# Tuning a nanobody against the peptide chaperone PqqD

PqqD is a small chaperone that holds the precursor peptide during biosynthesis of the cofactor pyrroloquinoline quinone. The target here was a PqqD from Beijerinckiaceae, and the site was an exposed β-strand edge beside a largely hydrophobic helical surface.

Target sequence: MTEDDFTGEARPYLLRGVRLKHDQVRKCWVLLAPERFLRLNGISVDILQRCDGAAPLARIVDELTQKYQADRAVVERDVRALLAGLYDKRMLGL

Starting nanobody (VHH, 126 residues): EVQLVESGGGVVQPGGSLRLSCAASGFTLRYSETYWYRQAAGIERELIASIDSDGNTYYVKSVKGRFTISRDNSENTMYLQMNSLRAEDTGLYYCAKAANPFFTIYRNGKILEIYWGQGTLVTVSS

Backbone model:
């Protein structure tokens, strides 16, 4: 994954077979994939709920910056780090 | 560099108590999901307790009600208070953390991509 792949105009989405789901038994959010699942922290849920293939990365960062009343650079770093990790694991497309 | 250093292991009698410590460096416990595992001789390491960034805890059935996981965020240290110890609690106790700060990966009931401490030995004499 390179910085060119993460332009503010990129519109991230979950790949086929990857689903964001609320696990009612464990009372947590998970990202389901074919042979594994990921138990997510709160900011990751907020980010992935916006990864619908329609929202530009810049908008996702702007909305979360406002929601958390946080430094935009910090939010952007966290968003990019999560998405890069999932992209490298073949769970997310741009 | 991520480091996890356990201490507080020792020899105790059945019914006794022991408190393990896990000093963390290279990351902040408050923002991490961290775990206690134990390993009895001839057995794979088993998860026994966890605490997530929100403070939610999990315990396996064999230790629930007897063991308490906690953390002191100002000292960046996690604890395991072990009460009512039994002979089957004997083993090497490890603290551990998920490598990724955003999620924990599960496959076949096991957590993948984990950083491990070196372990501290607990012996419950009979």
């Amino acid at each position: 994954m390179t910085e060119d792949d993460f332009t503010g105009e990129a519109r991230p989405y979950l790949l086929r077979g990857v689903r964001l789901k609320h696990d009612q038994v464990r009372k947590c959010w998970v990202l389901l994939a074919p042979e594994r699942f990921l138990r997510l922290n709160g900011i990751s849920v907020d980010i992935l709920q916006r990864c619908d293939g329609a929202a530009p990365l810049a908008r996702i960062v702007d909305e979360l910056t406002q929601k958390y009343q946080a430094d935009r650079a910090v939010v952007e770093r966290d968003v990019r780090a999560l998405l890069a990790g999932l992209y490298d694991k073949r769970m997310l497309g741009l | 560099e991520v480091q996890l250093v356990e201490s507080g292991g020792g020899v105790v009698q059945p019914g006794g108590s022991l408190r393990l410590s896990c000093a963390a460096s290279g990351f902040t416990l408050r923002y991490s999901e961290t775990y206690w595992y134990r390993q009895a001789a001839g057995i794979e390491r088993e998860l026994i307790a966890s605490i997530d960034s929100d403070g939610n805890t999990y315990y396996v059935k064999s230790v629930k009600g007897r063991f308490t996981i906690s953390r002191d965020n100002s000292e960046n240290t996690m604890y395991l208070q072990m009460n009512s110890l039994r002979a089957e609690d004997t083993g090497l106790y490890y603290c551990a953390k998920a490598a990724n700060p955003f999620f924990t990966i599960y496959r076949n009931g096991k957590i993948l991509e984990i950083y491990w401490g070196q372990g501290t030995l607990v012996t419950v004499s009979s």

All structures and binding outcomes here are computational predictions, not measured values. Residues are numbered sequentially along each chain, not by an antibody scheme.

In the starting design, the binder's CDR3 ran along the target strand, with Phe102, Thr104 and Tyr106 making backbone hydrogen bonds to target Asn41, Arg39 and Phe37, respectively. Binder Phe102, Phe103 and Ile105 supplied nonpolar contacts. Salt bridges joined binder Glu33 and Asp52 to target Arg39, binder Arg107 to target Glu35, and binder Glu113 to target Lys89.

A script chose the mutations. Each mutant was built on the best design so far, the current lead, and compared with it.

## 1. T104I

Given T104I, the model expected improved binding. In the middle of CDR3, binder Thr104 had held target Arg39 only through the backbone. Isoleucine kept that bond and also rested against the arginine, while binder Tyr106 gained a hydrogen bond to the same residue.

Isoleucine shares threonine's strand-friendly β-branching but is nonpolar, which probably suited the hydrocarbon stem of the arginine. This mutant became the current lead.

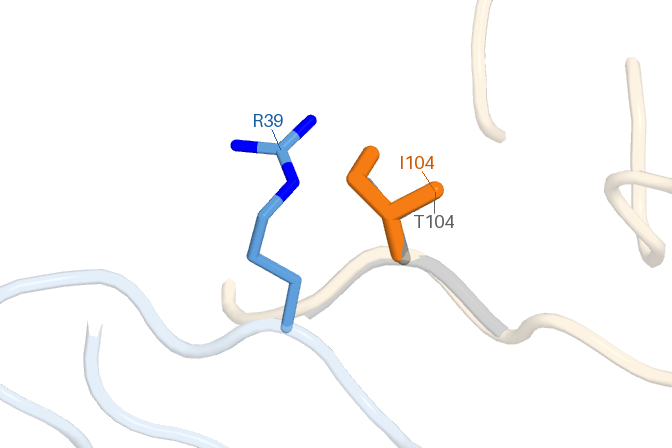
T104I beside target Arg39, with the old side chain in gray, the new one in orange and the target in blue. Dashes in these pictures mark polar contacts in a single prediction; some don't hold up in repeat predictions, and the text doesn't count them.

## 2. I104Q

Introducing I104Q into the binder lowered its predicted affinity. Glutamine kept the backbone pairing and made its own hydrogen bond to target Arg39, but the isoleucine's packing disappeared, as did the bond from binder Tyr106 to that arginine. The new polar contact apparently did not repay those losses, and Ile104 stayed.

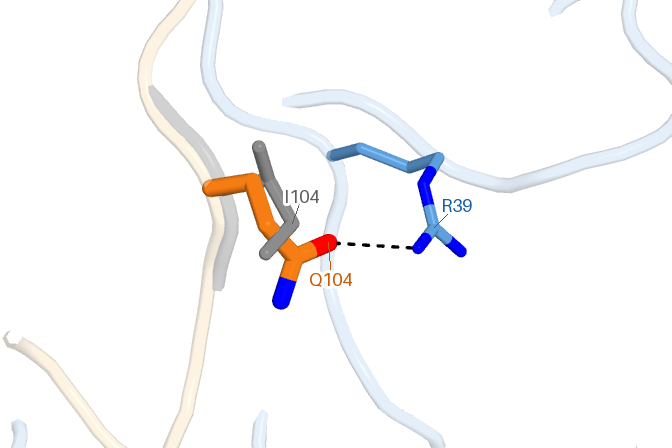
I104Q shown with target Arg39.

## 3. F103L

Introduced into CDR3, F103L gave a computed affinity that was severely compromised. Binder Phe103 had nestled among target Leu38, Leu40, Leu82, Leu86 and Lys89, spanning strand and helix. With leucine there, the model could not place the binder reliably. Leucine is also hydrophobic, so the size and flat shape of the ring probably mattered. The lead kept Phe103.

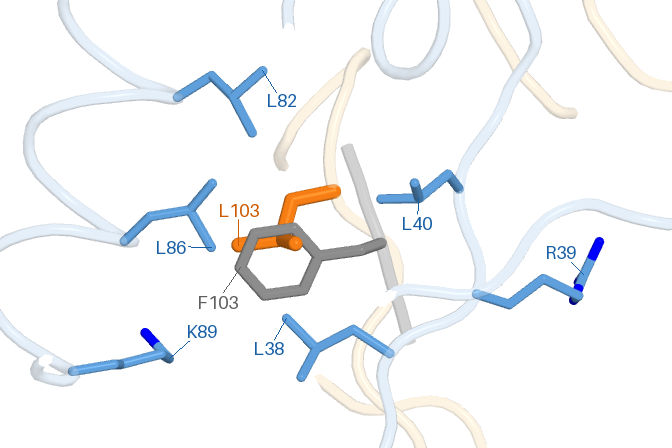
F103L among target Leu38, Leu40, Leu82, Leu86 and Lys89.

## 4. Y106T

Y106T seemed, in the model, to diminish affinity sharply. Binder Tyr106 had paired backbones with target Phe37, lain against that residue and hydrogen-bonded to target Arg39. The mutant yielded no trustworthy complex. Threonine retains a hydroxyl but has neither the reach nor the broad face of tyrosine, a plausible reason for the loss. The mutation was dropped.

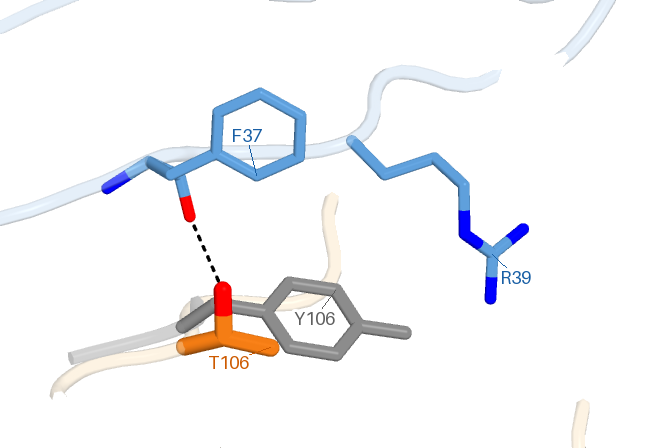
Y106T next to target Phe37 and Arg39.

## 5. I104M

Predicted binding after I104M was far worse than that of the current lead. Methionine preserved the backbone bond to target Arg39 without packing against it, and binder Tyr106 again lost its hydrogen bond to that arginine. Hydrophobicity alone was apparently insufficient: a flexible, unbranched chain may settle here less readily than compact isoleucine, which was retained.

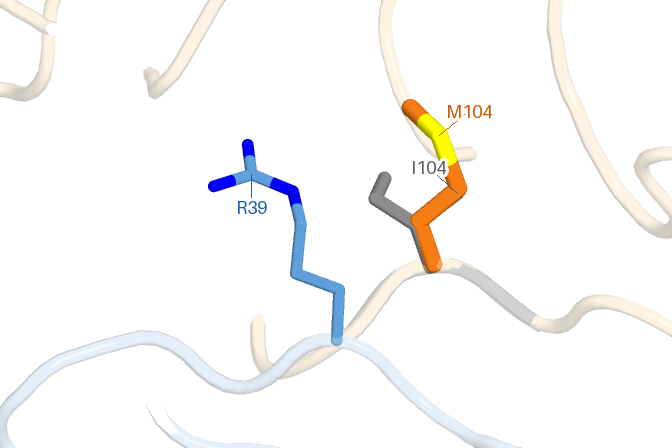
I104M alongside target Arg39.

## 6. E113S

E113S made for a much worse binder in the prediction. Binder Glu113, late in CDR3, had formed a salt bridge with target Lys89, and with serine the binding geometry became uncertain. Short and neutral, serine cannot replace that charge pair. Because the same lysine also touched binder Phe103, the bridge may have helped secure the rim of the hydrophobic patch. Glu113 remained.

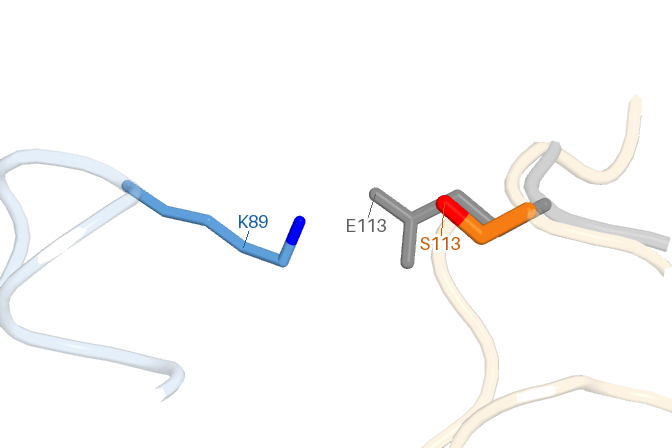
E113S shown with target Lys89.

## 7. E33R, F102D and I104V

Given E33R, F102D and I104V together, the model expected greatly diminished binding. It found no dependable pose, leaving only the old contacts as clues. E33R put a positive charge in CDR1 where glutamate had paired with target Arg39. F102D replaced a ring lying against target Asp78, Ala81 and Leu82 with an acid, which the target's aspartate might repel. I104V shortened a side chain that had leaned on target Arg39.

Any of these could have contributed, and none was carried forward.

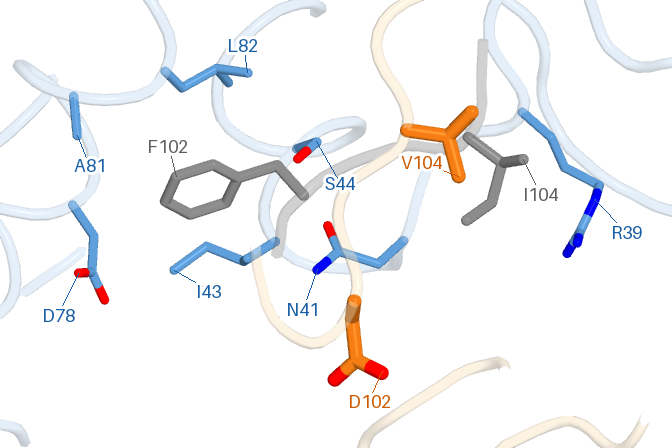
F102D and I104V laid onto the earlier design's pose, with target residues including Arg39, Asn41, Asp78, Ala81 and Leu82.

## 8. E33D

Introducing E33D lowered the binder's modelled affinity. Binder Glu33 had reached target Arg39, whereas aspartate made no lasting contact with the target. The hydrogen bond from binder Tyr106 to that arginine went too. Aspartate carries the same charge on a chain one carbon shorter, which suggests that reach mattered. The lead was unchanged.

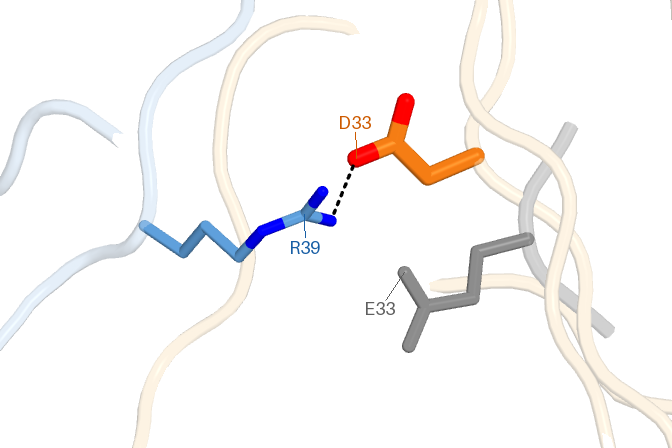
E33D shown with target Arg39.

## 9. I105L

Introduced into CDR3, I105L gave an improved predicted affinity. Binder Ile105 had touched target Arg36, Leu38 and Lys89, and leucine kept only the first two, so the contacts alone did not explain the gain. Leucine branches one carbon farther from the backbone and may simply have fitted more comfortably. The mutant, carrying T104I and I105L, became the current lead.

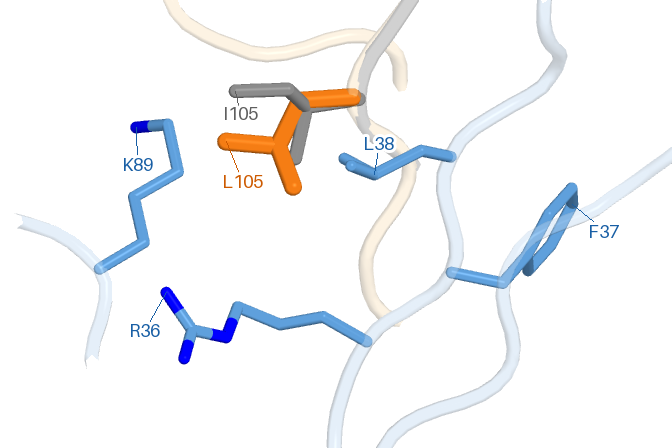
I105L with target Arg36, Phe37, Leu38 and Lys89.

## 10. F102R, F103W and Y106E

Together, F102R, F103W and Y106E appeared to diminish computed affinity drastically. They replaced three aromatic residues of CDR3, and no convincing complex emerged. Arginine brought charge to where binder Phe102 had met the target helix, tryptophan added bulk at the target's leucine cluster, and glutamate removed the ring that had lain on target Phe37. Their separate effects could not be untangled, and all three were discarded.

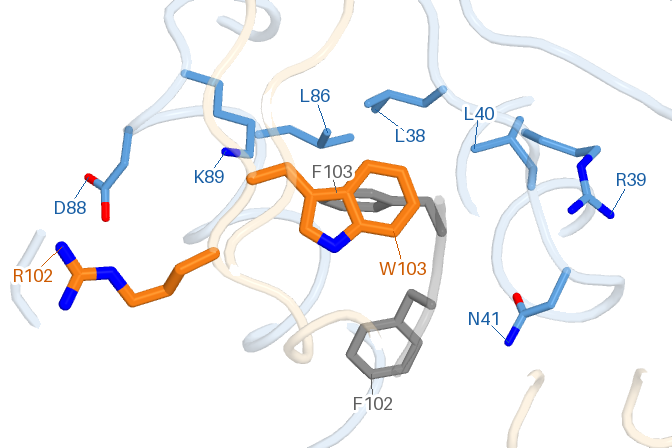
F103W and F102R laid onto the earlier design's pose, with target residues including Leu38, Leu40, Asn41, Leu86 and Lys89.

## 11. I104H

After I104H, modelled binding was far worse than that of the current lead. Histidine kept the backbone bond to target Arg39 but lost the side-chain packing, as glutamine and methionine had. Binder Arg107 also ended up near target Arg36, bringing two positive charges together. The lost packing and possible repulsion may both have hurt, and Ile104 stayed.

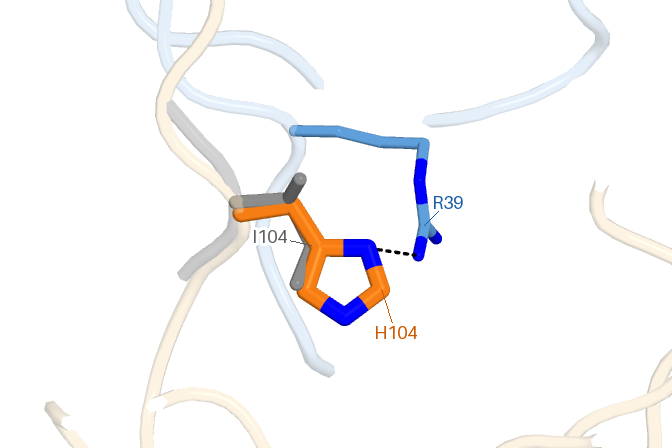
I104H beside target Arg39.

## 12. E33D, Y58K and N100S

E33D, Y58K and N100S added up to a worse predicted binder. Shortening binder Glu33 again removed its salt bridge to target Arg39. Binder positions 58, in CDR2, and 100, in CDR3, had no persistent target contact before or after. The missing bridge was the most visible explanation, though indirect effects of the other mutations remained possible. The set was not kept.

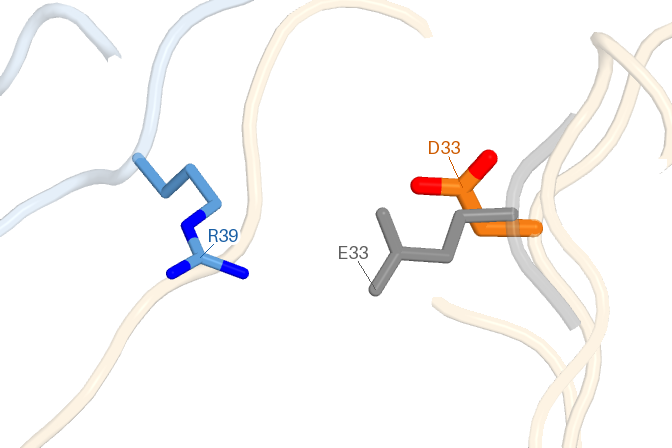
E33D from the triple mutant, with target Arg39.

## 13. E33D

Given E33D alone, now on the lead containing Leu105, the model expected much weaker binding. Binder Asp33 merely grazed target Asn41 and did not replace the bridge to target Arg39.

The drop was larger than in mutant 12, hinting that Y58K, N100S or both had softened it, although no contact showed how. The lead retained Glu33.

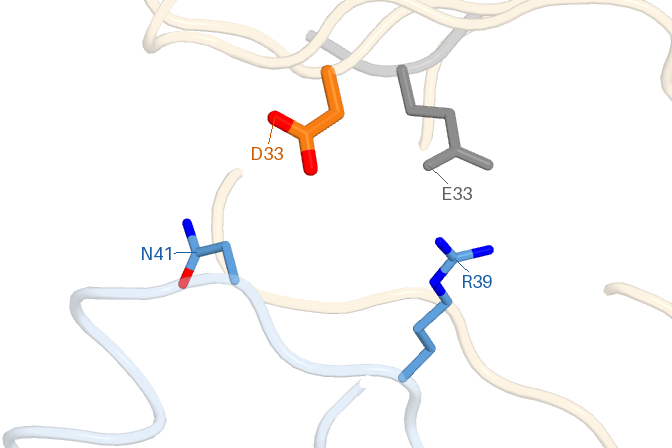
E33D with target Arg39 and Asn41.

## 14. N56D

Introducing N56D kept the binder's predicted affinity about the same. Neither asparagine nor aspartate at this CDR2 position engaged the target steadily, so the added negative charge presumably had little to act on. The current lead stayed as it was.

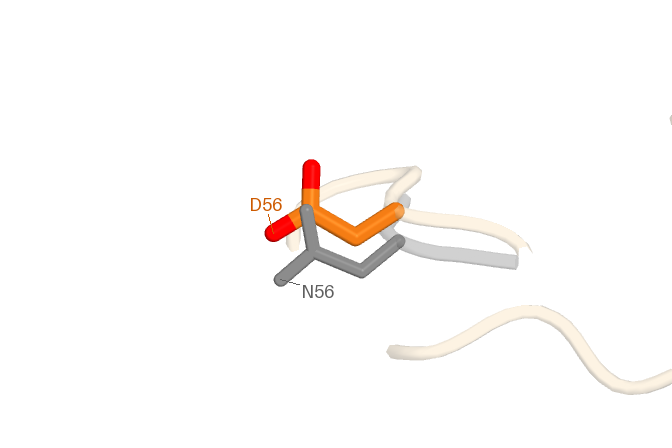
N56D, with no target residue near enough to be drawn.

## 15. N56D, N108R and I114L

Introduced together, N56D, N108R and I114L gave an improved computed affinity. None of the original binder residues had made a stable target contact, and neither did Asp56 or Leu114. The new Arg108 in CDR3 just brushed target Glu35.

Attraction between those opposite charges may have helped, but so faint a contact was thin evidence. N56D had changed little alone, and the two CDR3 mutations were never tested separately, so the credit belonged to the set. All three entered the current lead.

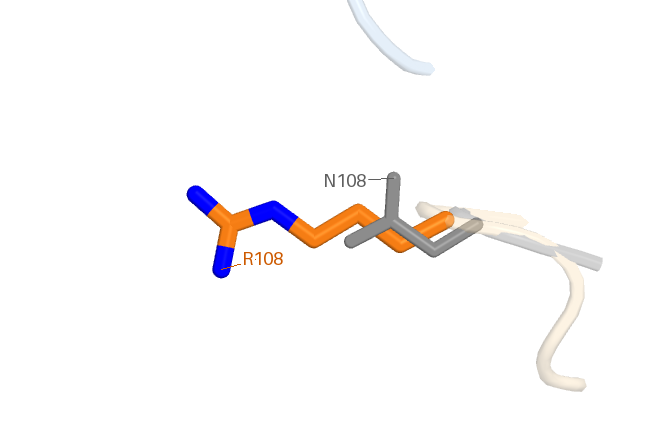
N108R, with no target residue close enough to appear.

## 16. Y106Q

Y106Q seemed to cut modelled affinity steeply. Yet binder Gln106 made the same kinds of contact as tyrosine: backbone pairing and packing with target Phe37, and a hydrogen bond to target Arg39. The contacts therefore did not account for the result. A rigid aromatic ring may make those interactions more favorable than a flexible amide can, a reading that also fits Y106T. Tyr106 was kept.

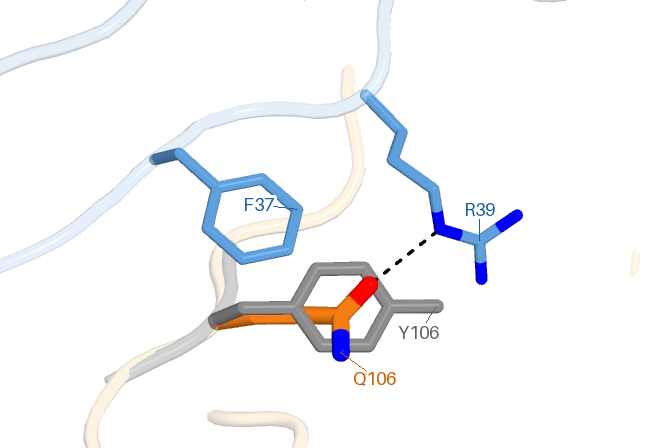
Y106Q next to target Phe37 and Arg39.

## 17. D54E, F103W and I111P

Expected binding after D54E, F103W and I111P was far worse than that of the current lead. Binder Trp103 touched everything phenylalanine had, plus target Gly85. Elsewhere, however, target Arg39 lost both its salt bridge with binder Glu33 and its packing with binder Ile104.

The larger ring may have shifted the loop. Binder positions 54 and 111 had no regular target contact in either design, but proline restricts the backbone and could also have reshaped CDR3. The cause remained unresolved, and the mutant was set aside.

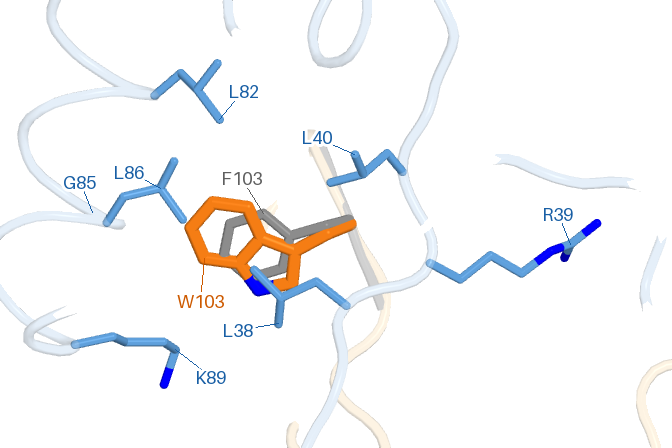
F103W among target Leu38, Leu40, Leu82, Gly85, Leu86 and Lys89.

## The final design

The best design overall was mutant 15, which carried N56D, T104I, I105L, N108R and I114L. It was predicted to bind far better than the starting nanobody, and the model was confident in its interface.

Final sequence: EVQLVESGGGVVQPGGSLRLSCAASGFTLRYSETYWYRQAAGIERELIASIDSDGDTYYVKSVKGRFTISRDNSENTMYLQMNSLRAEDTGLYYCAKAANPFFILYRRGKILELYWGQGTLVTVSS

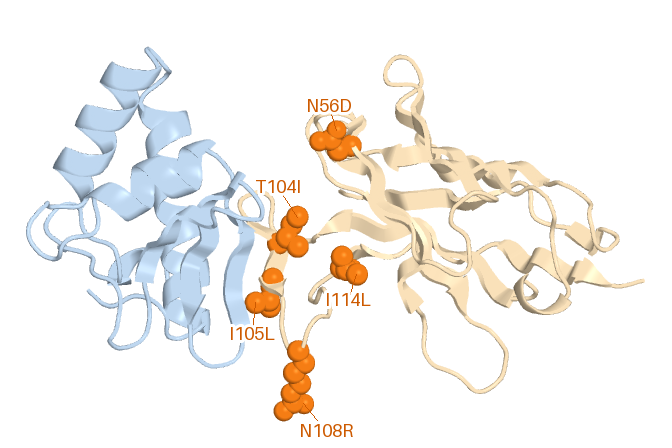
The final complex, with the target in pale blue, the binder in pale orange and the side chains that differ from the start as orange spheres.

## What this target wants from a binder

The predictions favored a CDR3 that paired its backbone with target Phe37, Arg39 and Asn41 and presented closely fitting hydrophobic side chains. Phenylalanine at binder position 103 suited the target's leucine cluster, where leucine fared much worse and tryptophan appeared only in losing combinations. Binder Phe102 covered target Ile43, Asp78, Ala81 and Leu82, and its charged replacements likewise came only in losing combinations. Leucine was preferred to isoleucine at binder position 105.

Target Arg39 was best served by three binder residues: glutamate at 33 to reach its charge, isoleucine at 104 to pack against it, and tyrosine at 106 to hydrogen-bond with it while resting on target Phe37. At the edges, the model favored keeping binder Glu113 opposite target Lys89. Binder Arg107 paired with target Glu35, though it was never varied.

The predictions argued against shortening the acid at binder position 33, removing the acid at 113, giving up the rings at 103 and 106, or placing glutamine, methionine or histidine at 104. Matching charge or hydrophobicity was only a start, because the favored side chains also had the length and shape to fit.